How does a protein grip a surface where oily and polar groups lie side by side? Covering a nonpolar side chain is generally favorable, but covering a polar one costs it its water, and every group has to fit the space available. A copper-binding protein from Alcaligenaceae poses this problem with a patch of strands and loops that mixes proline, leucine and isoleucine with threonine, glutamate and lysine. The binder is a nanobody of 121 residues. All structures and binding outcomes here are computer predictions, and none has been measured in an experiment.

The target sequence, possibly one domain of the protein: MKHSGVKKWAARGAALILATAAAVAAAAPSKPVEGEVRRIDVAAGTITLKHGPIPELELPAITLVYQVRDAGLVADVKPGDKVRFSADRIDGQYTLISITR

The starting nanobody: QVQLQESGGGLVQPGGSLRLSCAASGRTISGLVASWFRQAPGKEREFVAVAENPDIDPFYADSVQGRFTVSRDDAKNTVYLQMNSLKPEDTAVYYCAIYDPSPSGSLSSYWGQGTQVTVSS

Here is the predicted structure of the unmutated complex.
Amino acid sequence: MKHSGVKKWAARGAALILATAAAVAAAAPSKPVEGEVRRIDVAAGTITLKHGPIPELELPAITLVYQVRDAGLVADVKPGDKVRFSADRIDGQYTLISITR
Amino acid sequence: QVQLQESGGGLVQPGGSLRLSCAASGRTISGLVASWFRQAPGKEREFVAVAENPDIDPFYADSVQGRFTVSRDDAKNTVYLQMNSLKPEDTAVYYCAIYDPSPSGSLSSYWGQGTQVTVSS
Repeated sequence: MKHSGVKKWAARGAALILATAAAVAAAAPSKPVEGEVRRIDVAAGTITLKHGPIPELELPAITLVYQVRDAGLVADVKPGDKVRFSADRIDGQYTLISITR
Repeated sequence: QVQLQESGGGLVQPGGSLRLSCAASGRTISGLVASWFRQAPGKEREFVAVAENPDIDPFYADSVQGRFTVSRDDAKNTVYLQMNSLKPEDTAVYYCAIYDPSPSGSLSSYWGQGTQVTVSS
């Protein structure tokens, strides 16, 4: 009979967590952009991409090194590949979020 | 640490020219990527031009191609934007931005305070 307060707190906490997750989703990475793979450094966990401007990241047309946090993302790409990718700035670092050939 | 100071903005008539400068201090800009962006009132900041390094031709937004020229002078640690055939739609605050393209992680873009360019009859 005294479980209502804990359930309300837990349900309210869960709702706040869901709202926080929705806010993170609203800060989603850039739209996919076209690029060319210039280099992949497996030991360093990086990929070098040549691309046009990316307004969402305030990037010019540039050849830039991106952090690869999930090595599986780049398992089937290689230098010279034309790709579509998305990226974000995570902890001050440009980070690959998705990539497809 | 890179500190950037833009200069050379002002009021000019349509068809006129201006030369913007971006003086960098704190470290050499050698090996860094230098670019220009602009922001007109009520609009988002947009890319204008980029000079990656001497071995790569500069790249320009379509709206300024053939009218603007980006360059750099390593001896003066300075980046330039020559703007010719100016139009009213070029009216904006122009920002210099410097990028360290290395993977070392703590670096992000560095931005100047901007310089106003006004093109009006």

Residues are numbered sequentially along each chain, without an antibody numbering scheme. The nanobody approaches the target's Glu58 to Val65 stretch with both its framework and its three variable loops, CDR1 to CDR3. Every change is made in the nanobody, and each mutant is compared with the parent sequence, meaning the best design so far.

Leu107 in CDR3 only grazes the target's Gly92. What does L107V, which shortens the side chain, do? Predicted binding is about the same, and the parent sequence stays. Valine rests against the target's Leu64 and Tyr94, but this brings no clear advantage, which suggests that either nonpolar side chain can serve here.

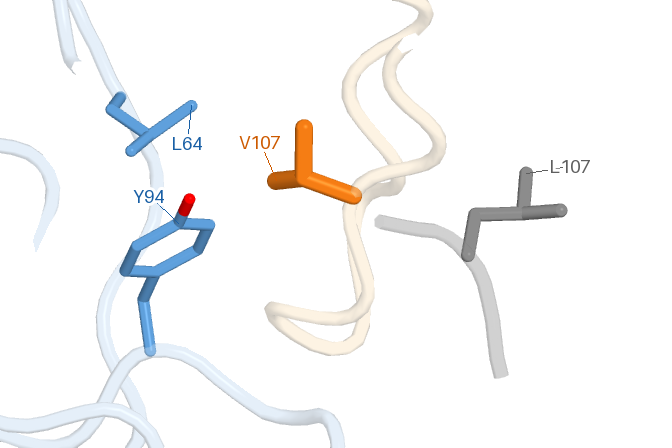
L107V beside the target's Leu64 and Tyr94, with the old side chain gray, the new one orange and target residues blue. Only one of the repeated predictions is pictured each time, with dashes for its possible hydrogen bonds; the description keeps to bonds found in a majority of the models.

Glu52 in CDR2 lies against the target's Ile62 and hydrogen-bonds to the backbone of its Thr63. How does E52F fare? Predicted binding is much weaker, and the change is dropped. The mutant has no reliable pose from which to read contacts. A bulky ring may be hard to fit beside this strand, and it cannot take over the hydrogen bond.

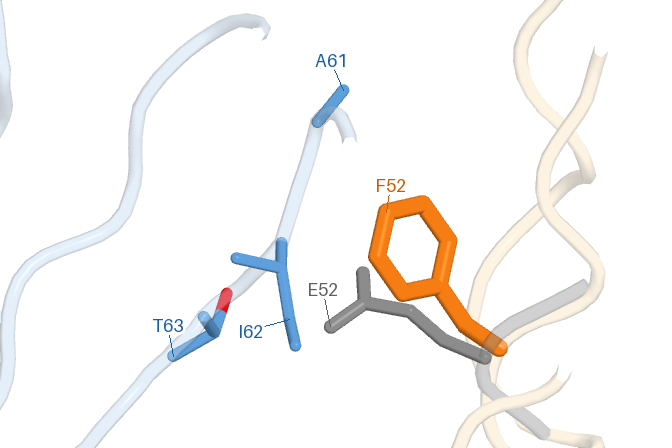
E52F overlaid on the parent's pose, near the target's Ala61, Ile62 and Thr63.

Tyr99 in CDR3 sits against the target's Leu59, Pro60 and Ile62, and hydrogen-bonds to the backbone of its Glu58. What follows when Y99F removes the hydroxyl? Predicted affinity is much higher, and this mutant becomes the parent sequence. Phenylalanine keeps the nonpolar contacts and gives up the hydrogen bond. A plausible reading is that the hydroxyl costs more, in lost water or constrained ring placement, than its bond repays.

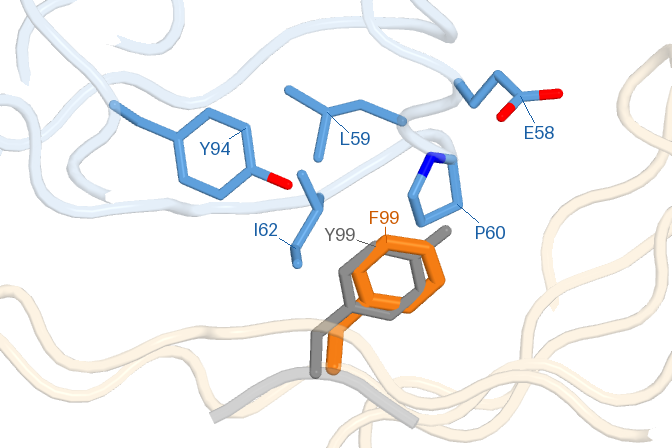
Y99F with the target's Glu58, Leu59, Pro60, Ile62 and Tyr94.

Glu52 still touches the target's Ile62 and bonds to its Thr63 backbone. What is the effect of reversing the charge with E52R? The change is predicted to be harmful and is not kept. Arginine only brushes the target's Ala61, and the pose shifts. The binder's Val50, Phe99 and Pro103 lose their hold on the target's Ala61, Leu59 and Val65, respectively. Both replacements for Glu52 are larger and lack its negative charge, so either size or charge could be responsible.

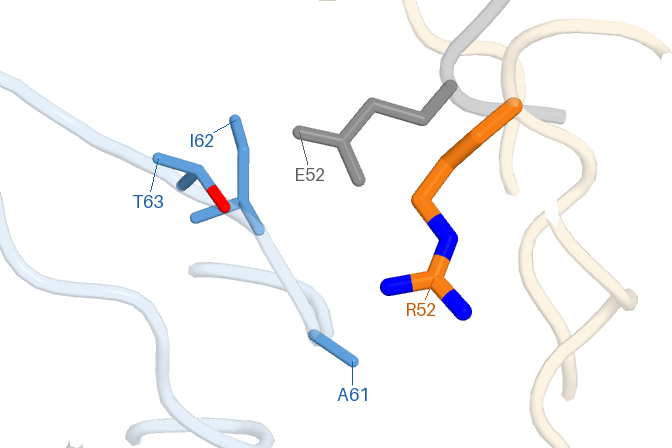
E52R near the target's Ala61, Ile62 and Thr63.

Phe59 in CDR2 lies across the target's Pro53 and Ala61. What happens when F59I swaps the ring for a branched chain? Predicted binding is weaker, so phenylalanine stays. Isoleucine keeps the contact with Ala61 but loses Pro53. Aromatic faces often stack well on proline, and the smaller side chain probably cannot span the same surface.

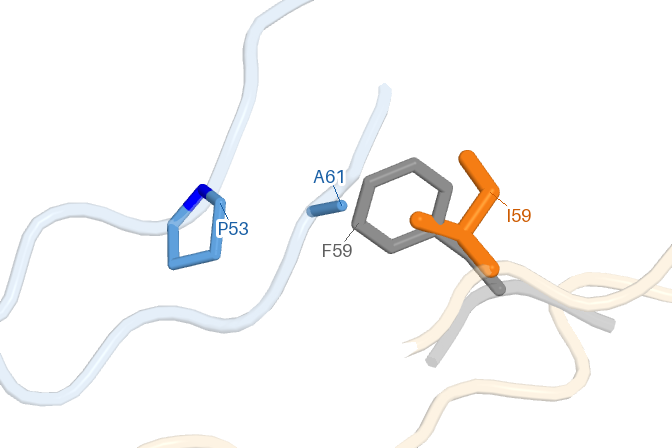
F59I with the target's Pro53 and Ala61.

Ile56, also in CDR2, has no consistent contact with the target. How does the polar replacement I56N compare? Predicted binding is stronger, and the parent sequence now carries Y99F/I56N. Asparagine lightly touches the target's Lys50, Ile62 and Thr63. The pose shifts, separating the binder's Val50 from the target's Ala61 and the binder's Phe99 from the target's Leu59, and Glu52 loses its hydrogen bond to the target. These contacts do not explain the gain, although asparagine may suit a partly exposed loop position better than isoleucine.

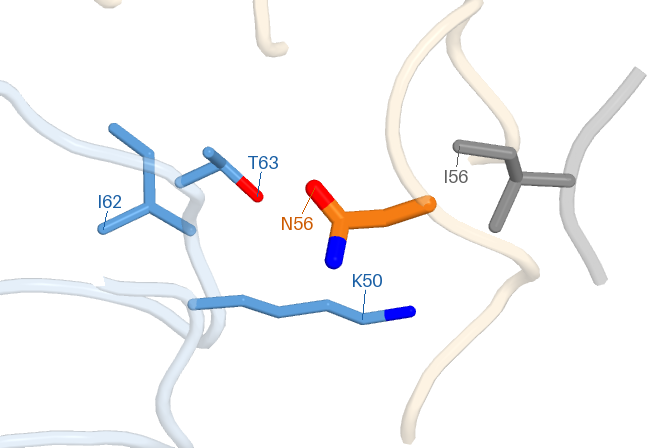
I56N with the earlier binder overlaid on the new pose, near the target's Lys50, Ile62 and Thr63.

In this pose, Phe99 rests mainly on the target's Pro60. What comes of enlarging its ring with F99W? Predicted affinity is far lower, and the parent sequence is retained. Tryptophan touches the target's Leu59 and Ile62 as well as Pro60, so broader contact is no guarantee of a better design. Like tyrosine, it is larger than phenylalanine and carries a polar group, and either feature may be unwelcome here.

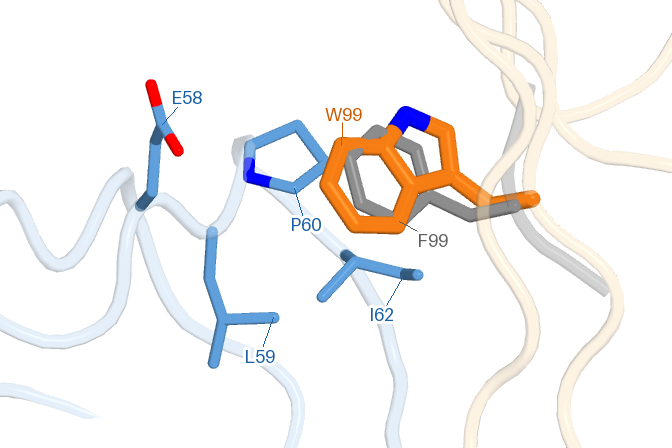
F99W with the target's Glu58, Leu59, Pro60 and Ile62.

Ser104 in CDR3 uses its backbone to hydrogen-bond to the target's Gln67. Does the long, nonpolar side chain of S104M make a difference? The change is predicted to be harmless but offers no gain, and it is not adopted. Methionine makes the same backbone bond, so the side chain appears to contribute little.

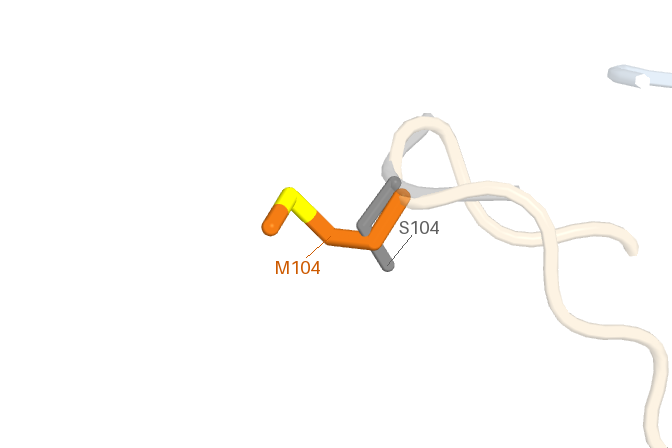
S104M, with no target residue near enough to be drawn.

Ser35 in CDR1 just reaches the target's Pro60. What does the larger amide of S35N do? Predicted binding weakens, and serine is kept. Asparagine makes fuller contact with Pro60, but the binder's Phe37, Phe47 and Phe99 already surround that residue. Extra bulk may disturb their fit.

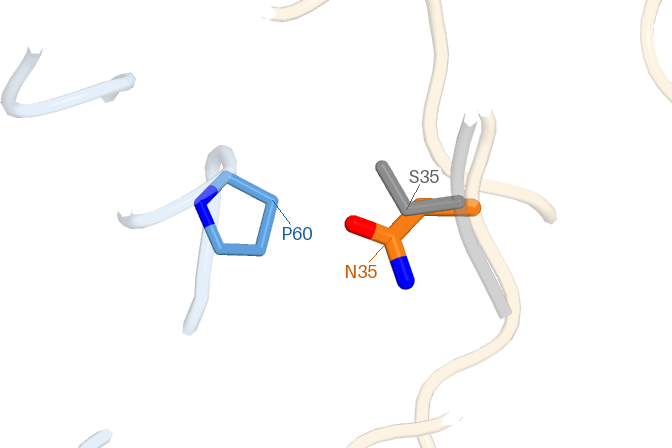
S35N beside the target's Pro60.

Pro103 in CDR3 makes glancing contact with the target's Val65. How does P103M, which trades a rigid ring for a flexible chain, turn out? Predicted affinity is essentially unchanged, and the parent sequence stands. Methionine skims the target's Arg39, Thr46 and Val65. Elsewhere, the binder's Pro101 meets the target's Ile62, and its Gly105 forms a backbone-to-backbone hydrogen bond with the target's Tyr94. The loop seems able to rearrange without net benefit.

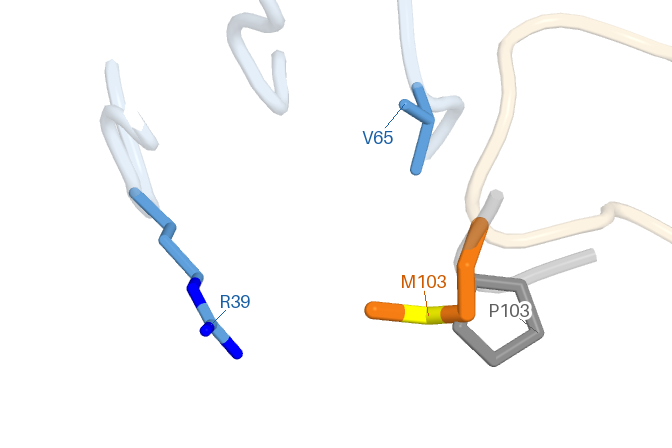
P103M with the target's Arg39 and Val65.

Asp55 in CDR2 rests against the target's Thr63. What results from removing its charge with D55L? Predicted binding holds about level, so the change is not carried forward. Leucine also rests on Thr63, and the binder's Asn56 gains a hydrogen bond to that residue's backbone. The contact apparently does not depend on charge.

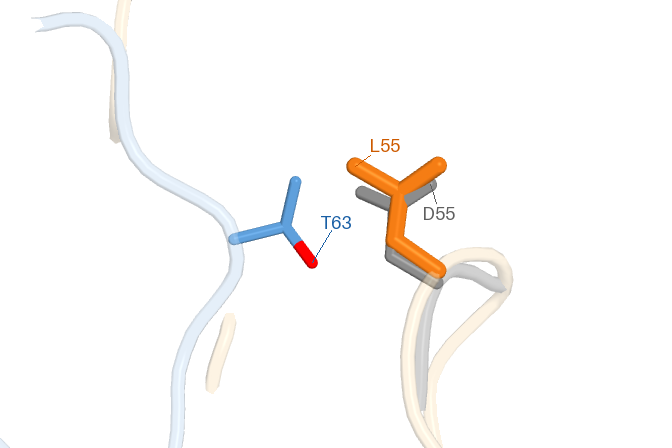
D55L beside the target's Thr63.

Phe59 continues to span the target's Pro53 and Ala61. How does leucine, branched farther from the backbone than isoleucine, perform in F59L? The change is predicted to be very harmful and is discarded. Leucine touches Ala61 but misses Pro53, and a contact gained between the binder's Trp111 and the target's Glu58 does not compensate. Both aliphatic replacements lose the proline, which supports a role for the ring, though the contacts do not say why leucine fares worse.

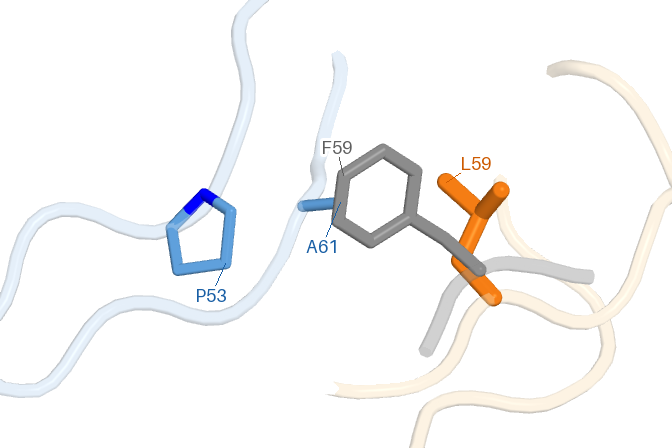
F59L with the target's Pro53 and Ala61.

Ser35 remains in light contact with the target's Pro60. What if S35V puts a nonpolar side chain there? Predicted binding is much weaker, and the parent sequence is unchanged. Valine sits against Pro60, while the binder's Phe37 loses contact with the target's Glu58. Since a polar and a nonpolar replacement both do harm, limited room is a likelier explanation than polarity alone.

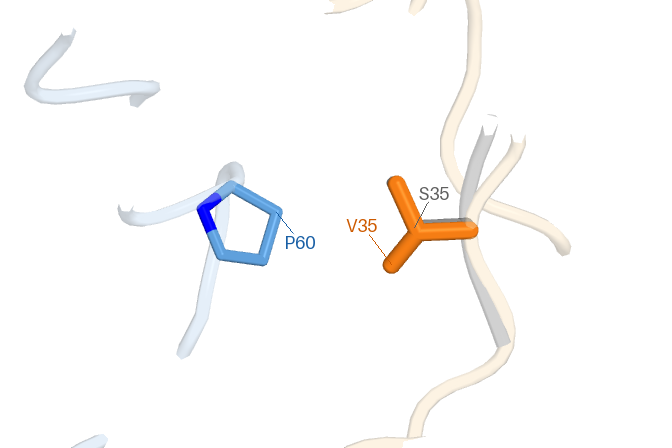
S35V beside the target's Pro60.

The backbone of Ser104 still bonds to the target's Gln67. What happens when S104G removes the side chain entirely? Predicted affinity stays much the same, and serine remains. Glycine preserves the bond just as methionine does, as expected for an interaction made by the main chain.

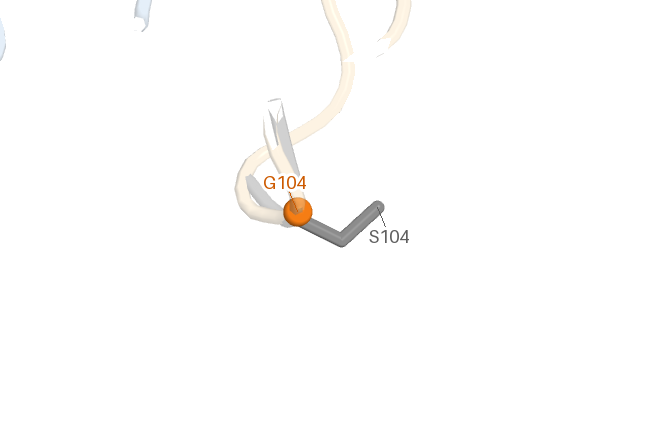
S104G, for which no target residue lies close enough to show.

Phe99 has its ring on the target's Pro60. How does the same removal play out in F99G? Predicted affinity drops sharply, and the mutant is set aside. No dependable pose emerges. Glycine presumably leaves a gap over the proline and may loosen CDR3. Together with the tyrosine and tryptophan results, this suggests that the position needs a nonpolar group of about phenylalanine's size.

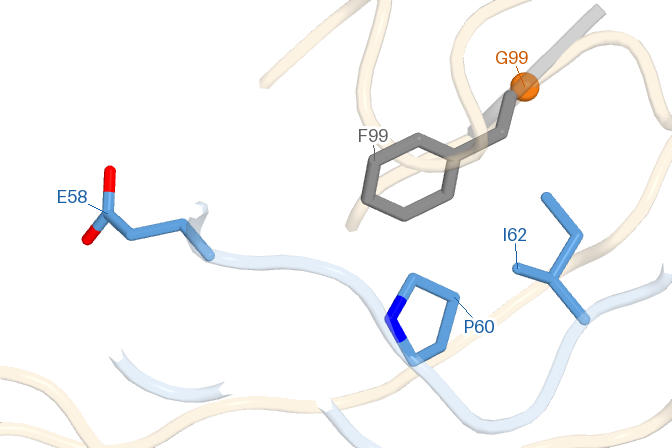
F99G overlaid on the parent's pose, with the target's Glu58, Pro60 and Ile62.

Gly105 in CDR3 passes lightly over the target's Val65 and Gln67. What does adding a charged side chain with G105E do? The change is predicted to be neutral and is not kept. Glutamate finds no lasting contact with the target. The binder's Ser35 and Phe99 gain contacts with the target's Pro60 and Leu59, respectively, and its Asn56 bonds to the target's Thr63 backbone. Meanwhile, the binder's Leu107 leaves the target's Leu64. These small rearrangements may cancel out.

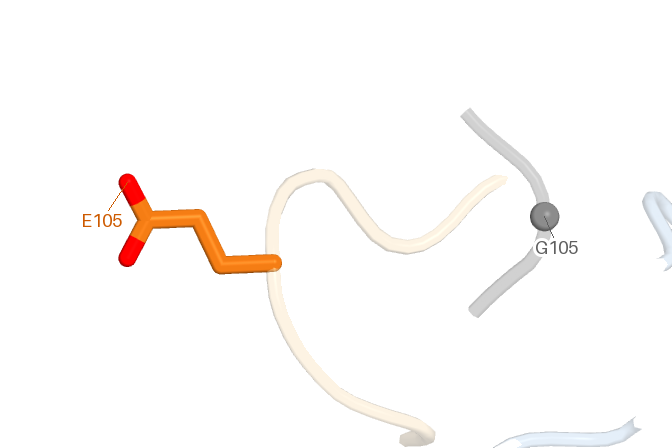
G105E with the earlier binder overlaid on the new pose and no target residue near enough to draw.

Val50 in CDR2 only brushes the target's Pro60 and Ala61. What is the result of placing an aromatic ring there with V50Y? Predicted binding is far weaker, so valine stays. The mutant cannot be placed on the target with confidence. Tyrosine probably needs more room than this position offers, and light contact need not mean that there is empty space to fill.

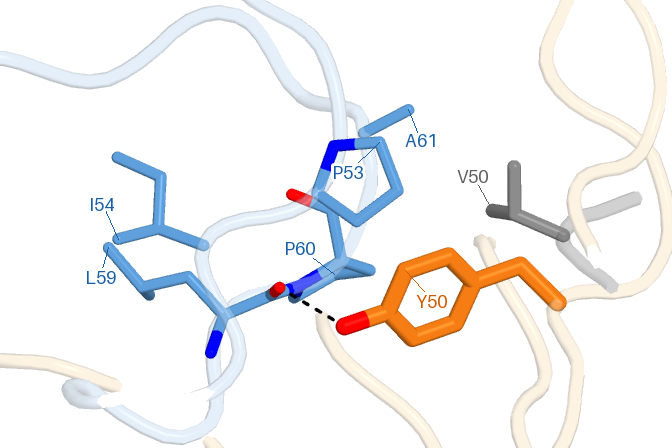
V50Y overlaid on the parent's pose, with the target's Pro53, Ile54, Leu59, Pro60 and Ala61.

The best design overall is Y99F/I56N, with a confidently modelled interface and much stronger predicted binding than the starting nanobody.

Its sequence: QVQLQESGGGLVQPGGSLRLSCAASGRTISGLVASWFRQAPGKEREFVAVAENPDNDPFYADSVQGRFTVSRDDAKNTVYLQMNSLKPEDTAVYYCAIFDPSPSGSLSSYWGQGTQVTVSS

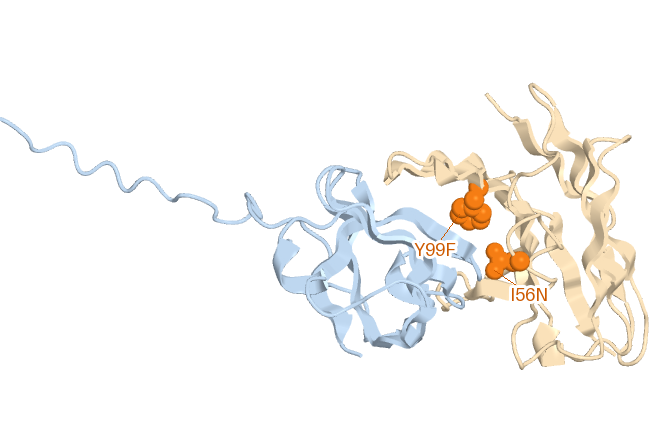
The final complex, with the target pale blue, the binder pale orange and the side chains that differ from the start shown as orange spheres.

For this target, the predictions favor aromatic rings fitted closely around its Pro53 and Pro60. The binder's Phe37, Phe47 and Phe99 meet Pro60, while Phe47 and Phe59 meet Pro53. Phenylalanine is preferred over tyrosine, tryptophan and glycine at position 99, and over leucine and isoleucine at 59. The binder's Val33 covers the target's Ile62, and its Arg45 forms a salt bridge with the target's Glu58, although these positions, like 37 and 47, are never varied.

Near those rings, the predictions favor keeping the binder's Ser35 and Val50 small, retaining Glu52 rather than phenylalanine or arginine, and using asparagine rather than isoleucine at 56. Binder positions 55, 103, 104, 105 and 107 accept the replacements tried without a clear gain. The things to avoid are added bulk around the target's Pro60, the loss of a ring that covers a proline, and the assumption that an extra contact or hydrogen bond must raise predicted affinity.